# Nanobody variants against the Sm domain of yeast LSM12

The target was the Sm domain of protein LSM12 from Saccharomyces cerevisiae.

Target sequence: MSVSLEQTLGFRIKVTNVLDVVTEGRLYSFNSSNNTLTIQTTKKNQSPQNFKVIKCTFIKHLEVIGDK

Starting nanobody, numbered sequentially along the chain: QVQLQESGGGLVQAGGSLRLSCTTSGRTSGVFIISWFRQAPGEEREFVGAISWSGDDTYYADSVKGRFTISRDNAKNTFYLQMNSLKTEDTAVYYCAALAFDSSPKPRVIAYWGQGTQVTVSS

Co-folded model of the target and the binder:
């Protein structure tokens, strides 16, 4: 859909949800079918890898905080 | 850049209803969420609810759940906040906001805000 979205994949982001809980990690995917962001919360070379899925409507604030 | 304009605020008696509009204009590419916030004097902005840009997913703060509904006008880029069973505690300036991905000059997420509309609920 948006060229801007695809260009933010892999970048470090900071998501603040509507309960003021912060999640930091790399933007792994955006699923427009169910309006979710998947955030890789572990470093790229870590094992095991951990991900967090956040509904977009639960997001209060989101910013790019670093390179991929 | 997307511009947002709220309308529909006013004075209403407790128990009454009011519908706010958030009209989007300009470039909407990258917008993924439309949210409503409110702010009473001397308080921080409080989340009210949100709707996905597509209009098919919503979320509401506990304080308004069951009384407020957010929807999108299919024919226009307009989002509504329907407020029912209003209480004096709902008195505030109501803002709509859009979150958008943007890649120029570099990848970022930007929040866009409307100018606000006053809702006053009298008892």
């Amino acid at each position: 859909m948006s060229v801007s979205l695809e260009q933010t994949l892999g970048f470090r982001i900071k998501v603040t949800n509507v309960l003021d809980v912060v999640t930091e990690g790399r933007l792994y995917s955006f699923n427009s079918s169910n309006n979710t962001l998947t955030i890789q919360t572990t470093k790229k070379n870590q094992s095991p890898q951990n991900f967090k899925v956040i509904k977009c409507t639960f997001i209060k604030h989101l910013e790019v905080i670093g390179d991929k | 850049q997307v511009q947002l304009q709220e309308s529909g605020g006013g004075l209403v008696q407790a128990g009454g209803s009011l519908r706010l509009s958030c009209t989007t204009s300009g470039r909407t590419s990258g917008v993924f969420i439309i949210s409503w916030f409110r702010q009473a004097p001397g308080e921080e902005r409080e989340f009210v609810g949100a709707i996905s840009w597509s209009g098919d997913d919503t979320y509401y703060a506990d304080s308004v759940k069951g009384r407020f509904t957010i929807s999108r006008d299919n024919a226009k880029n307009t989002f509504y906040l329907q407020m029912n069973s209003l209480k004096t505690e709902d008195t505030a300036v109501y803002y709509c906001a859009a979150l958008a991905f943007d890649s120029s000059p570099k990848p970022r997420v930007i929040a866009y805000w409307g100018q606000g509309t006053q809702v006053t609920v009298s008892s």

Every structure and outcome here came from prediction, and none was measured.

1. Ile33Ser/Asp57Thr/Phe101Ile, one change in each of the nanobody's binding loops, was predicted to be deleterious. It removed a hydrophobic side chain from CDR1, a negative charge from CDR2 and an aromatic ring from CDR3. Neither this design nor the start could be placed confidently on the target, so contacts could not explain the decline.

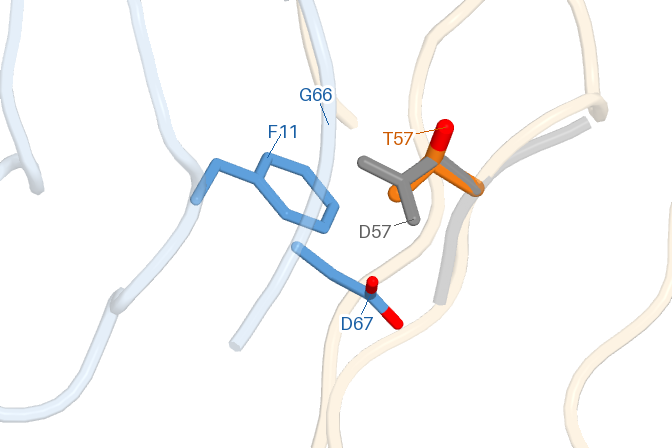
Asp57Thr near target Phe11, Gly66 and Asp67, with the old binder laid onto the new pose, the old side chain in gray, the new in orange and target residues in blue. Dashes in these pictures mark polar contacts in a single prediction; the discussion ignores those that don't recur across predictions.

2. Ile33Tyr, again made on the starting sequence, was predicted to be deleterious. A branched aliphatic side chain in CDR1 became a larger ring with a hydroxyl group. The binding mode remained too uncertain to say whether size or polarity mattered.

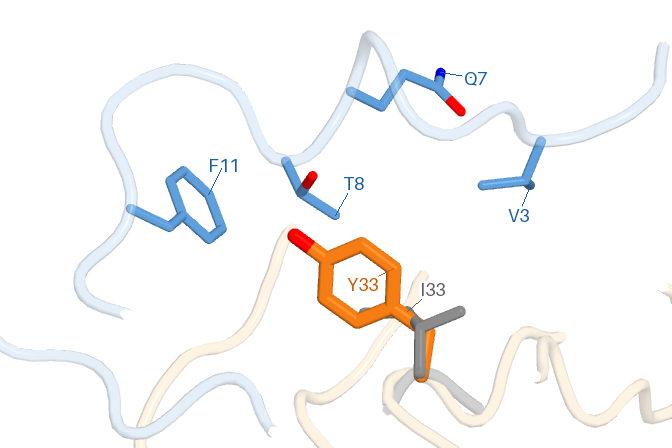
Ile33Tyr with target Val3, Gln7, Thr8 and Phe11, the old binder overlaid on the new pose.

3. For Ser29Thr in CDR1, the predicted effect was deleterious. Threonine kept the hydroxyl and added a methyl group close to the backbone, but there was no reliable interface from which to read a cause.

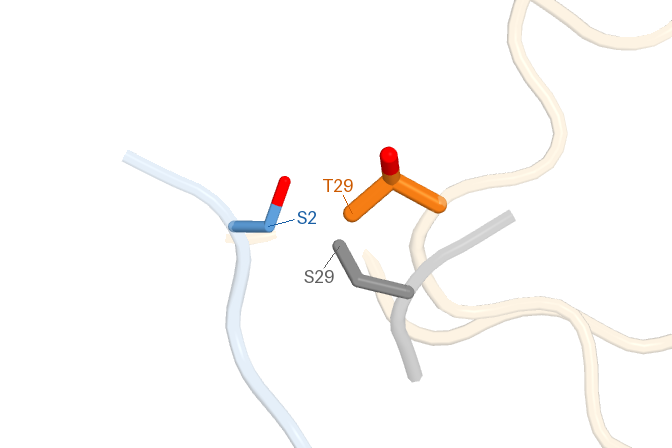
Ser29Thr beside target Ser2.

4. Phe101Val was predicted to be deleterious. It replaced a broad aromatic surface in CDR3 with a short branched side chain. Having less hydrophobic area to bury may have been the cost, although neither pose was dependable enough to show this.

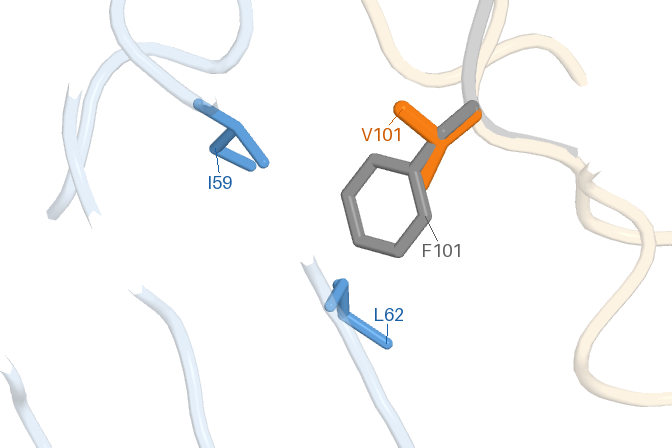
Phe101Val with target Ile59 and Leu62, the old binder superposed on the new pose.

5. Leu99Asp, near the start of CDR3, came out as deleterious in the prediction. A charge is generally costly where a leucine has been shielded from water, but the docking was too uncertain to confirm that explanation here.

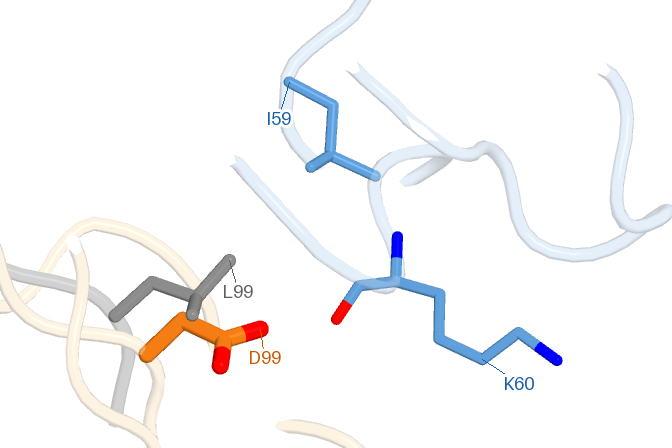
Leu99Asp alongside target Ile59 and Lys60.

6. Ala50Ser/Phe101Ile/Pro107Trp was predicted to be roughly neutral, and the start remained the parent sequence. CDR2 gained a hydroxyl, while CDR3 lost one aromatic ring and acquired another in place of a rigid proline. With the pose still unsettled, small effects could not be told apart from opposing ones that cancelled.

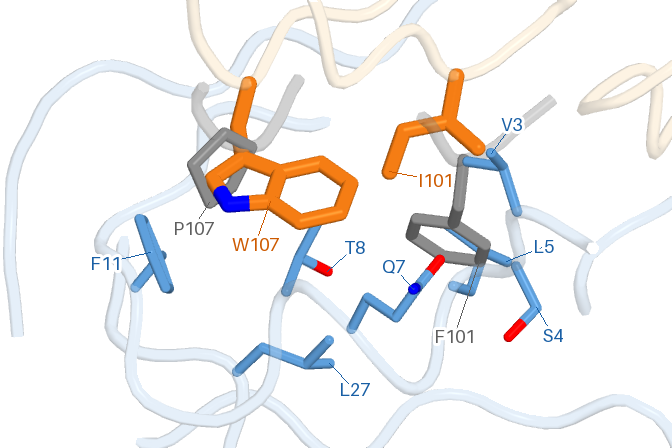
Phe101Ile and Pro107Trp among target residues including Leu5, Thr8, Phe11 and Leu27.

7. Ile33Ala, which trimmed this CDR1 side chain to a methyl group, was predicted to be deleterious. No trustworthy contacts were available. Still, a larger and a smaller replacement had now both fared worse, suggesting that isoleucine's size and shape suited the position.

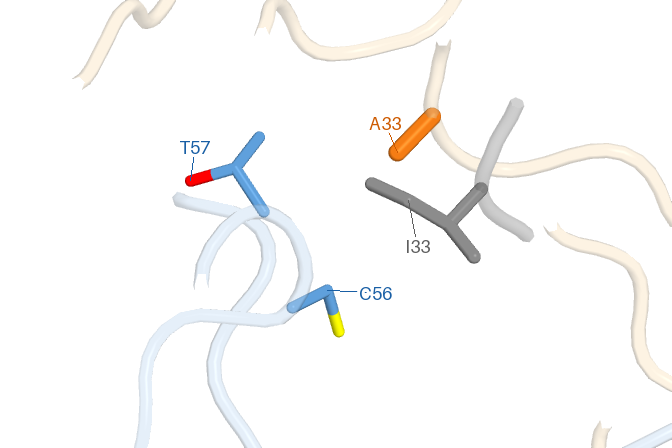
Ile33Ala next to target Cys56 and Thr57.

8. Tyr59Gly in CDR2 was predicted to be beneficial, and this design became the parent sequence. The nanobody now took a confident pose, in which Gly59 only grazed target Thr57 and Phe58. Such faint contact did not explain the gain, and it offered little evidence that the site itself preferred glycine.

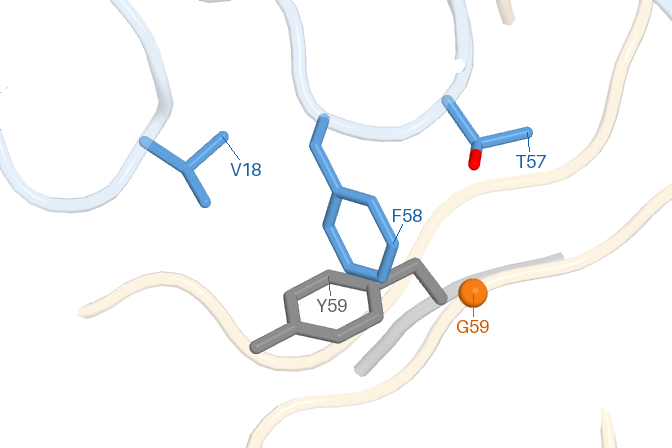
Tyr59Gly with target Val18, Thr57 and Phe58.

9. The CDR3 combination Ser103Ala/Lys106Arg/Ala111His was predicted to be strongly beneficial and was carried forward. Ala111 had made no consistent contact, whereas His111 lay against target His61 and hydrogen bonded both to it and to the backbone of target Leu62. Ser103 had skimmed target Val3 and Gln7, while Ala103 settled against Ser4 and Gln7. Arg106 lost the lysine's faint touch on target Val64. Elsewhere, binder Phe32, Phe37 and Ser52 picked up target Leu62, Lys60 and Asn35, respectively, and binder Phe32, Phe47 and Phe101 let go of target Leu5, Phe58 and Val3. The histidine's bonds to a target strand were a plausible source of the gain, but no change was tested alone.

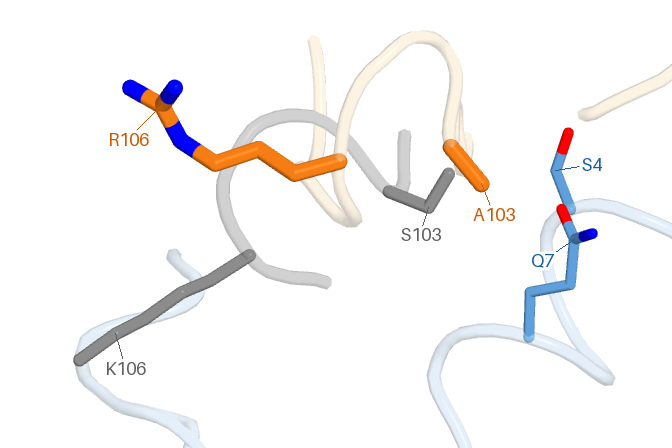
Ser103Ala and Lys106Arg with target Ser4 and Gln7, the old binder laid onto the new pose.

10. Ala50Leu in CDR2 was predicted to be strongly deleterious. The alanine's methyl group had rested against target Thr57, and with leucine there the complex no longer had a reliable pose. The space beside that helical residue was probably too tight for a bulky side chain.

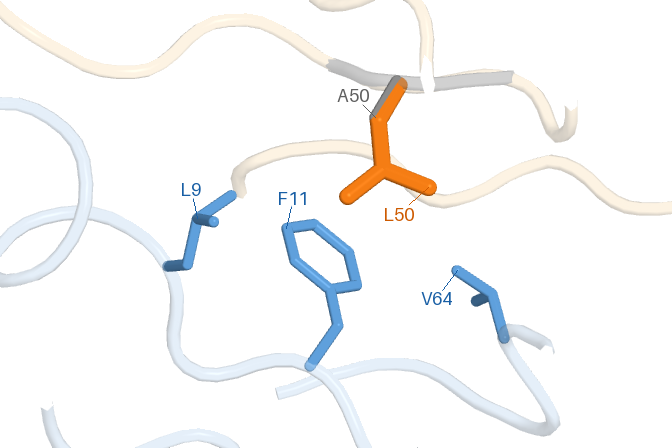
Ala50Leu with target Leu9, Phe11 and Val64, the old binder overlaid on the new pose.

11. For Ile33Ala/Val109Phe/His111Leu, the prediction was slightly deleterious. In CDR1, Ala33 gave up isoleucine's packing against target Cys56 and Thr57. In CDR3, Leu111 leaned on target Lys60 but could not make histidine's hydrogen bonds. Phe109 kept valine's contact with target Leu62, added a backbone hydrogen bond to it and reached Val3, Ser4 and Leu5. The pose shifted, so that binder Ser29 bonded to target Ser2 and Val3, binder Phe32 moved from target Leu62 to Leu5, and binder Phe37 and Ser52 lost their partners. The new contacts may have offset much of the loss.

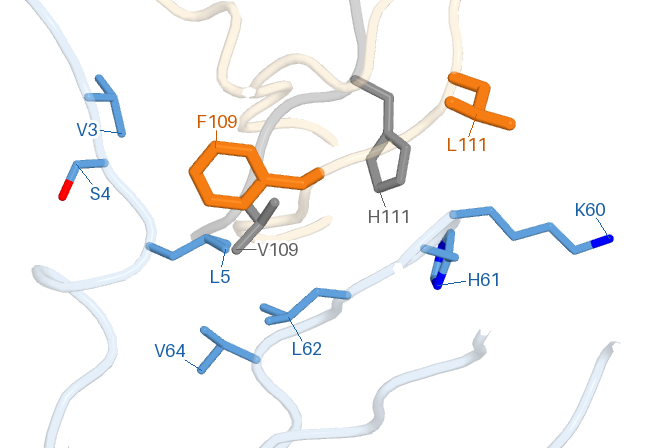
Val109Phe and His111Leu among target residues including Val3, Leu5, Lys60, His61 and Leu62.

12. Gly59Tyr, restoring the original CDR2 residue, was predicted to be beneficial and entered the parent sequence. Where glycine had only brushed target Thr57 and Phe58, the ring packed against both and against Val18. Binder Phe32 also gained target Phe30, and binder Ala103 formed a backbone hydrogen bond to target Ser4. The opposite change had helped in design 8, so tyrosine's value apparently depended on context. Perhaps it could cover this largely hydrophobic patch only once the altered CDR3 supported the pose.

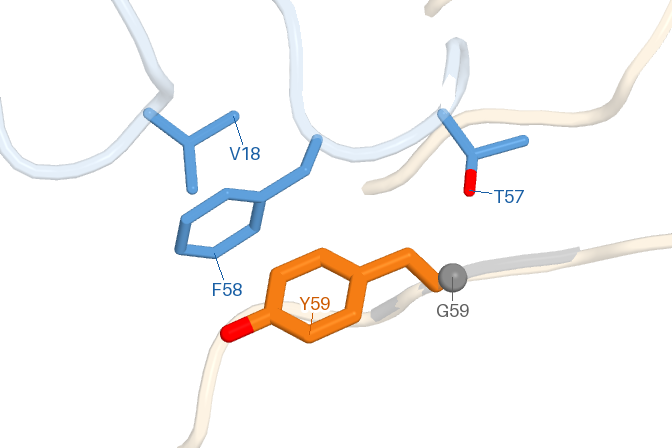
Gly59Tyr with target Val18, Thr57 and Phe58.

13. Phe32Arg/Asp57Thr/His111Ala was predicted to be strongly deleterious, and the nanobody docked differently. In CDR1, Phe32 had packed against target Phe30 and Cys56, while Arg32 hardly reached Leu62 and Val64. Asp57's salt bridge to target Lys55 gave way to threonine contacts with Phe11 and Gly66. Ala111 sat against target Phe30, without histidine's bonds to His61 and Leu62. All three loops lost interactions together, so no single change could be blamed.

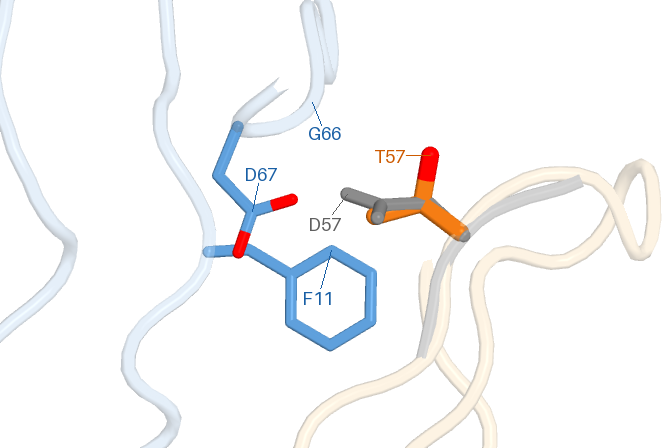
Asp57Thr with target Phe11, Gly66 and Asp67, the old binder superposed on the new pose.

14. Ile33Ser/Ile51Thr/Ser54Glu had a strongly deleterious predicted effect and left no dependable pose. In the parent sequence, Ile33 had lain against target Cys56 and Thr57, while CDR2 residues Ile51 and Ser54 only skimmed target Thr57 and Asn35, respectively. Lost hydrophobic packing at position 33 would fit the earlier results, though the added polarity and charge in CDR2 could also have contributed.

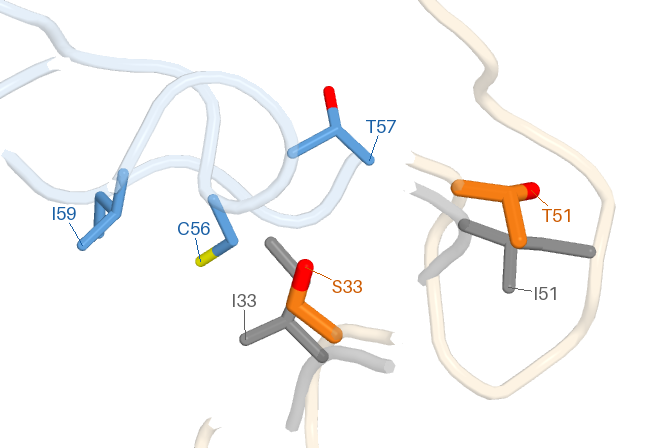
Ile33Ser and Ile51Thr near target Cys56, Thr57 and Ile59.

15. Ser29Thr/Ser54Gln/Asp57Glu was predicted to be about neutral and was not kept. Glu57 preserved the salt bridge to target Lys55 and also packed against that residue, suggesting that either acid could serve. Thr29 stayed loosely beside target Ser2, and Gln54 brushed target Ser32 as well as Asn35, as might be expected at the rim of an interface. The backbone hydrogen bond from binder Ala103 to target Ser4 disappeared.

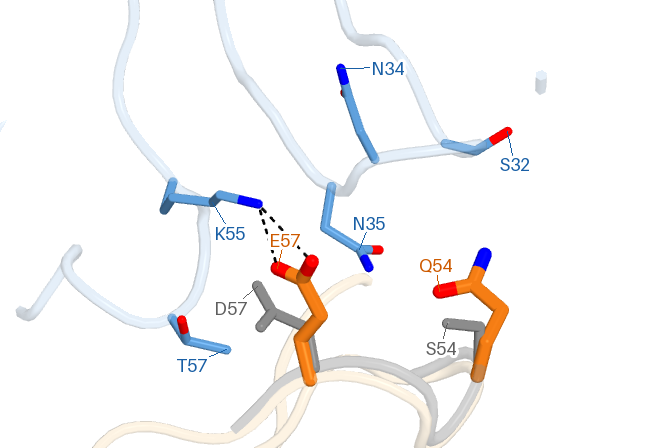
Asp57Glu and Ser54Gln with target Ser32, Asn34, Asn35, Lys55 and Thr57.

16. With Ile33Asn/Asp57Glu/Arg108Tyr, the predicted result was strongly deleterious, and the nanobody could no longer be placed with confidence. Glu57 had been tolerated in design 15, and Arg108 in CDR3 had made only glancing contact with target Val64. That left the polar asparagine, replacing isoleucine against target Cys56 and Thr57, as the likeliest cause, although it was not isolated.

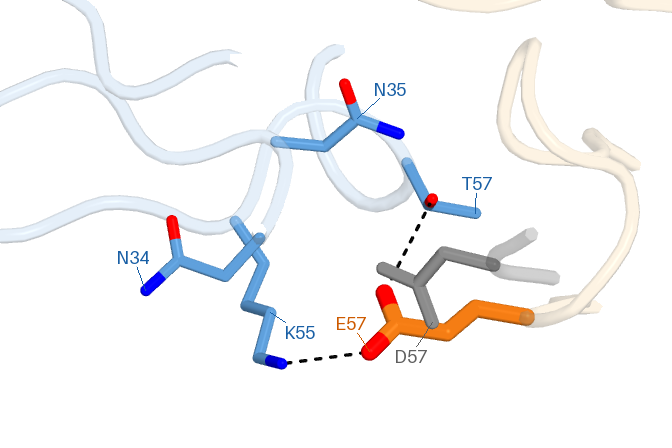
Asp57Glu beside target Asn34, Asn35, Lys55 and Thr57.

17. Phe101Ile in CDR3 was predicted to be strongly deleterious. Phenylalanine had spanned target Ser4, Leu5 and Thr8 on a helix and Leu27 on a strand. Isoleucine kept the helix contacts and added Val3, but fell short of Leu27. Binder Phe32 traded target Phe30 and Cys56 for Leu5, binder Ser52 lost target Asn35, and a new salt bridge from binder Arg106 to target Asp67 did not compensate. The ring's reach and flat shape seemed to matter beyond simple hydrophobicity.

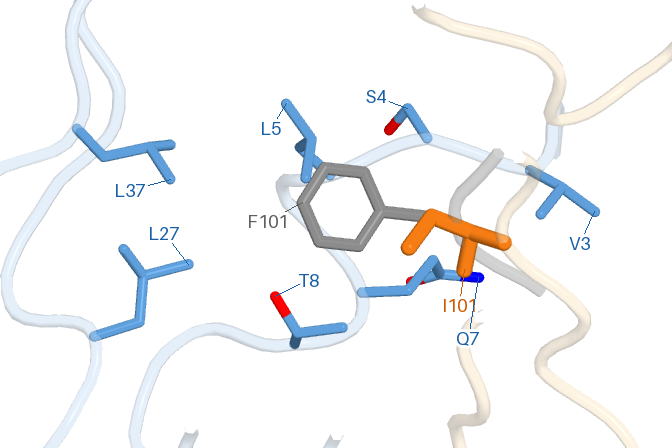
Phe101Ile among target residues including Val3, Ser4, Leu5, Thr8 and Leu27.

The best overall was design 12. Because position 59 had returned to tyrosine, it differed from the start only by Ser103Ala/Lys106Arg/Ala111His, a combination predicted to be strongly beneficial and to give a confident interface.

Final sequence: QVQLQESGGGLVQAGGSLRLSCTTSGRTSGVFIISWFRQAPGEEREFVGAISWSGDDTYYADSVKGRFTISRDNAKNTFYLQMNSLKTEDTAVYYCAALAFDASPRPRVIHYWGQGTQVTVSS

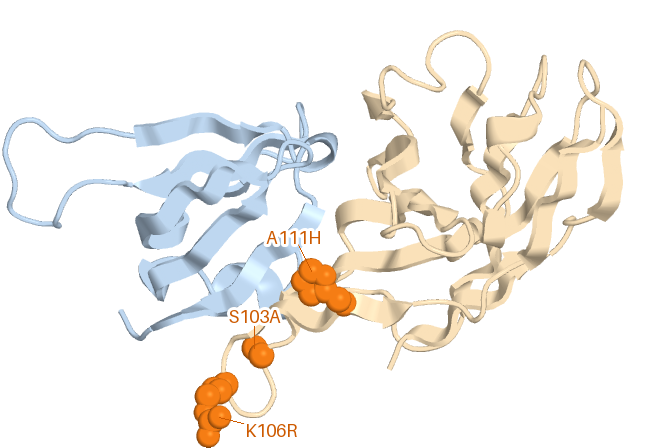
The final complex, with the target in pale blue, the nanobody in pale orange and side chains that differ from the start as orange spheres.

Against this target, the predictions favored a CDR3 that engaged both the N-terminal helix and the strand around His61. That meant an aromatic Phe101 reaching from the helix to target Leu27, with compact Ala103 and Pro107 beside target Gln7. Along the strand, binder Val109 lay on target Leu62, and binder His111 supplied hydrogen bonds to target His61 and Leu62, though its benefit was seen only alongside other changes.

In the other loops, the favored pattern was hydrophobic Phe32 and Ile33 around target Cys56, a small residue at position 50 facing target Thr57, and an acid at position 57 for target Lys55. With that CDR3 in place, tyrosine was preferred to glycine at position 59, over target Val18 and Phe58. The nanobody's framework residues Phe37 and Phe47 added packing against target Lys60 and Val18.

The predictions argued most clearly against leucine's bulk at binder position 50 and smaller aliphatic residues at 101. Every design that replaced Ile33 also fared worse, as did both that removed His111, so those side chains were best left in place.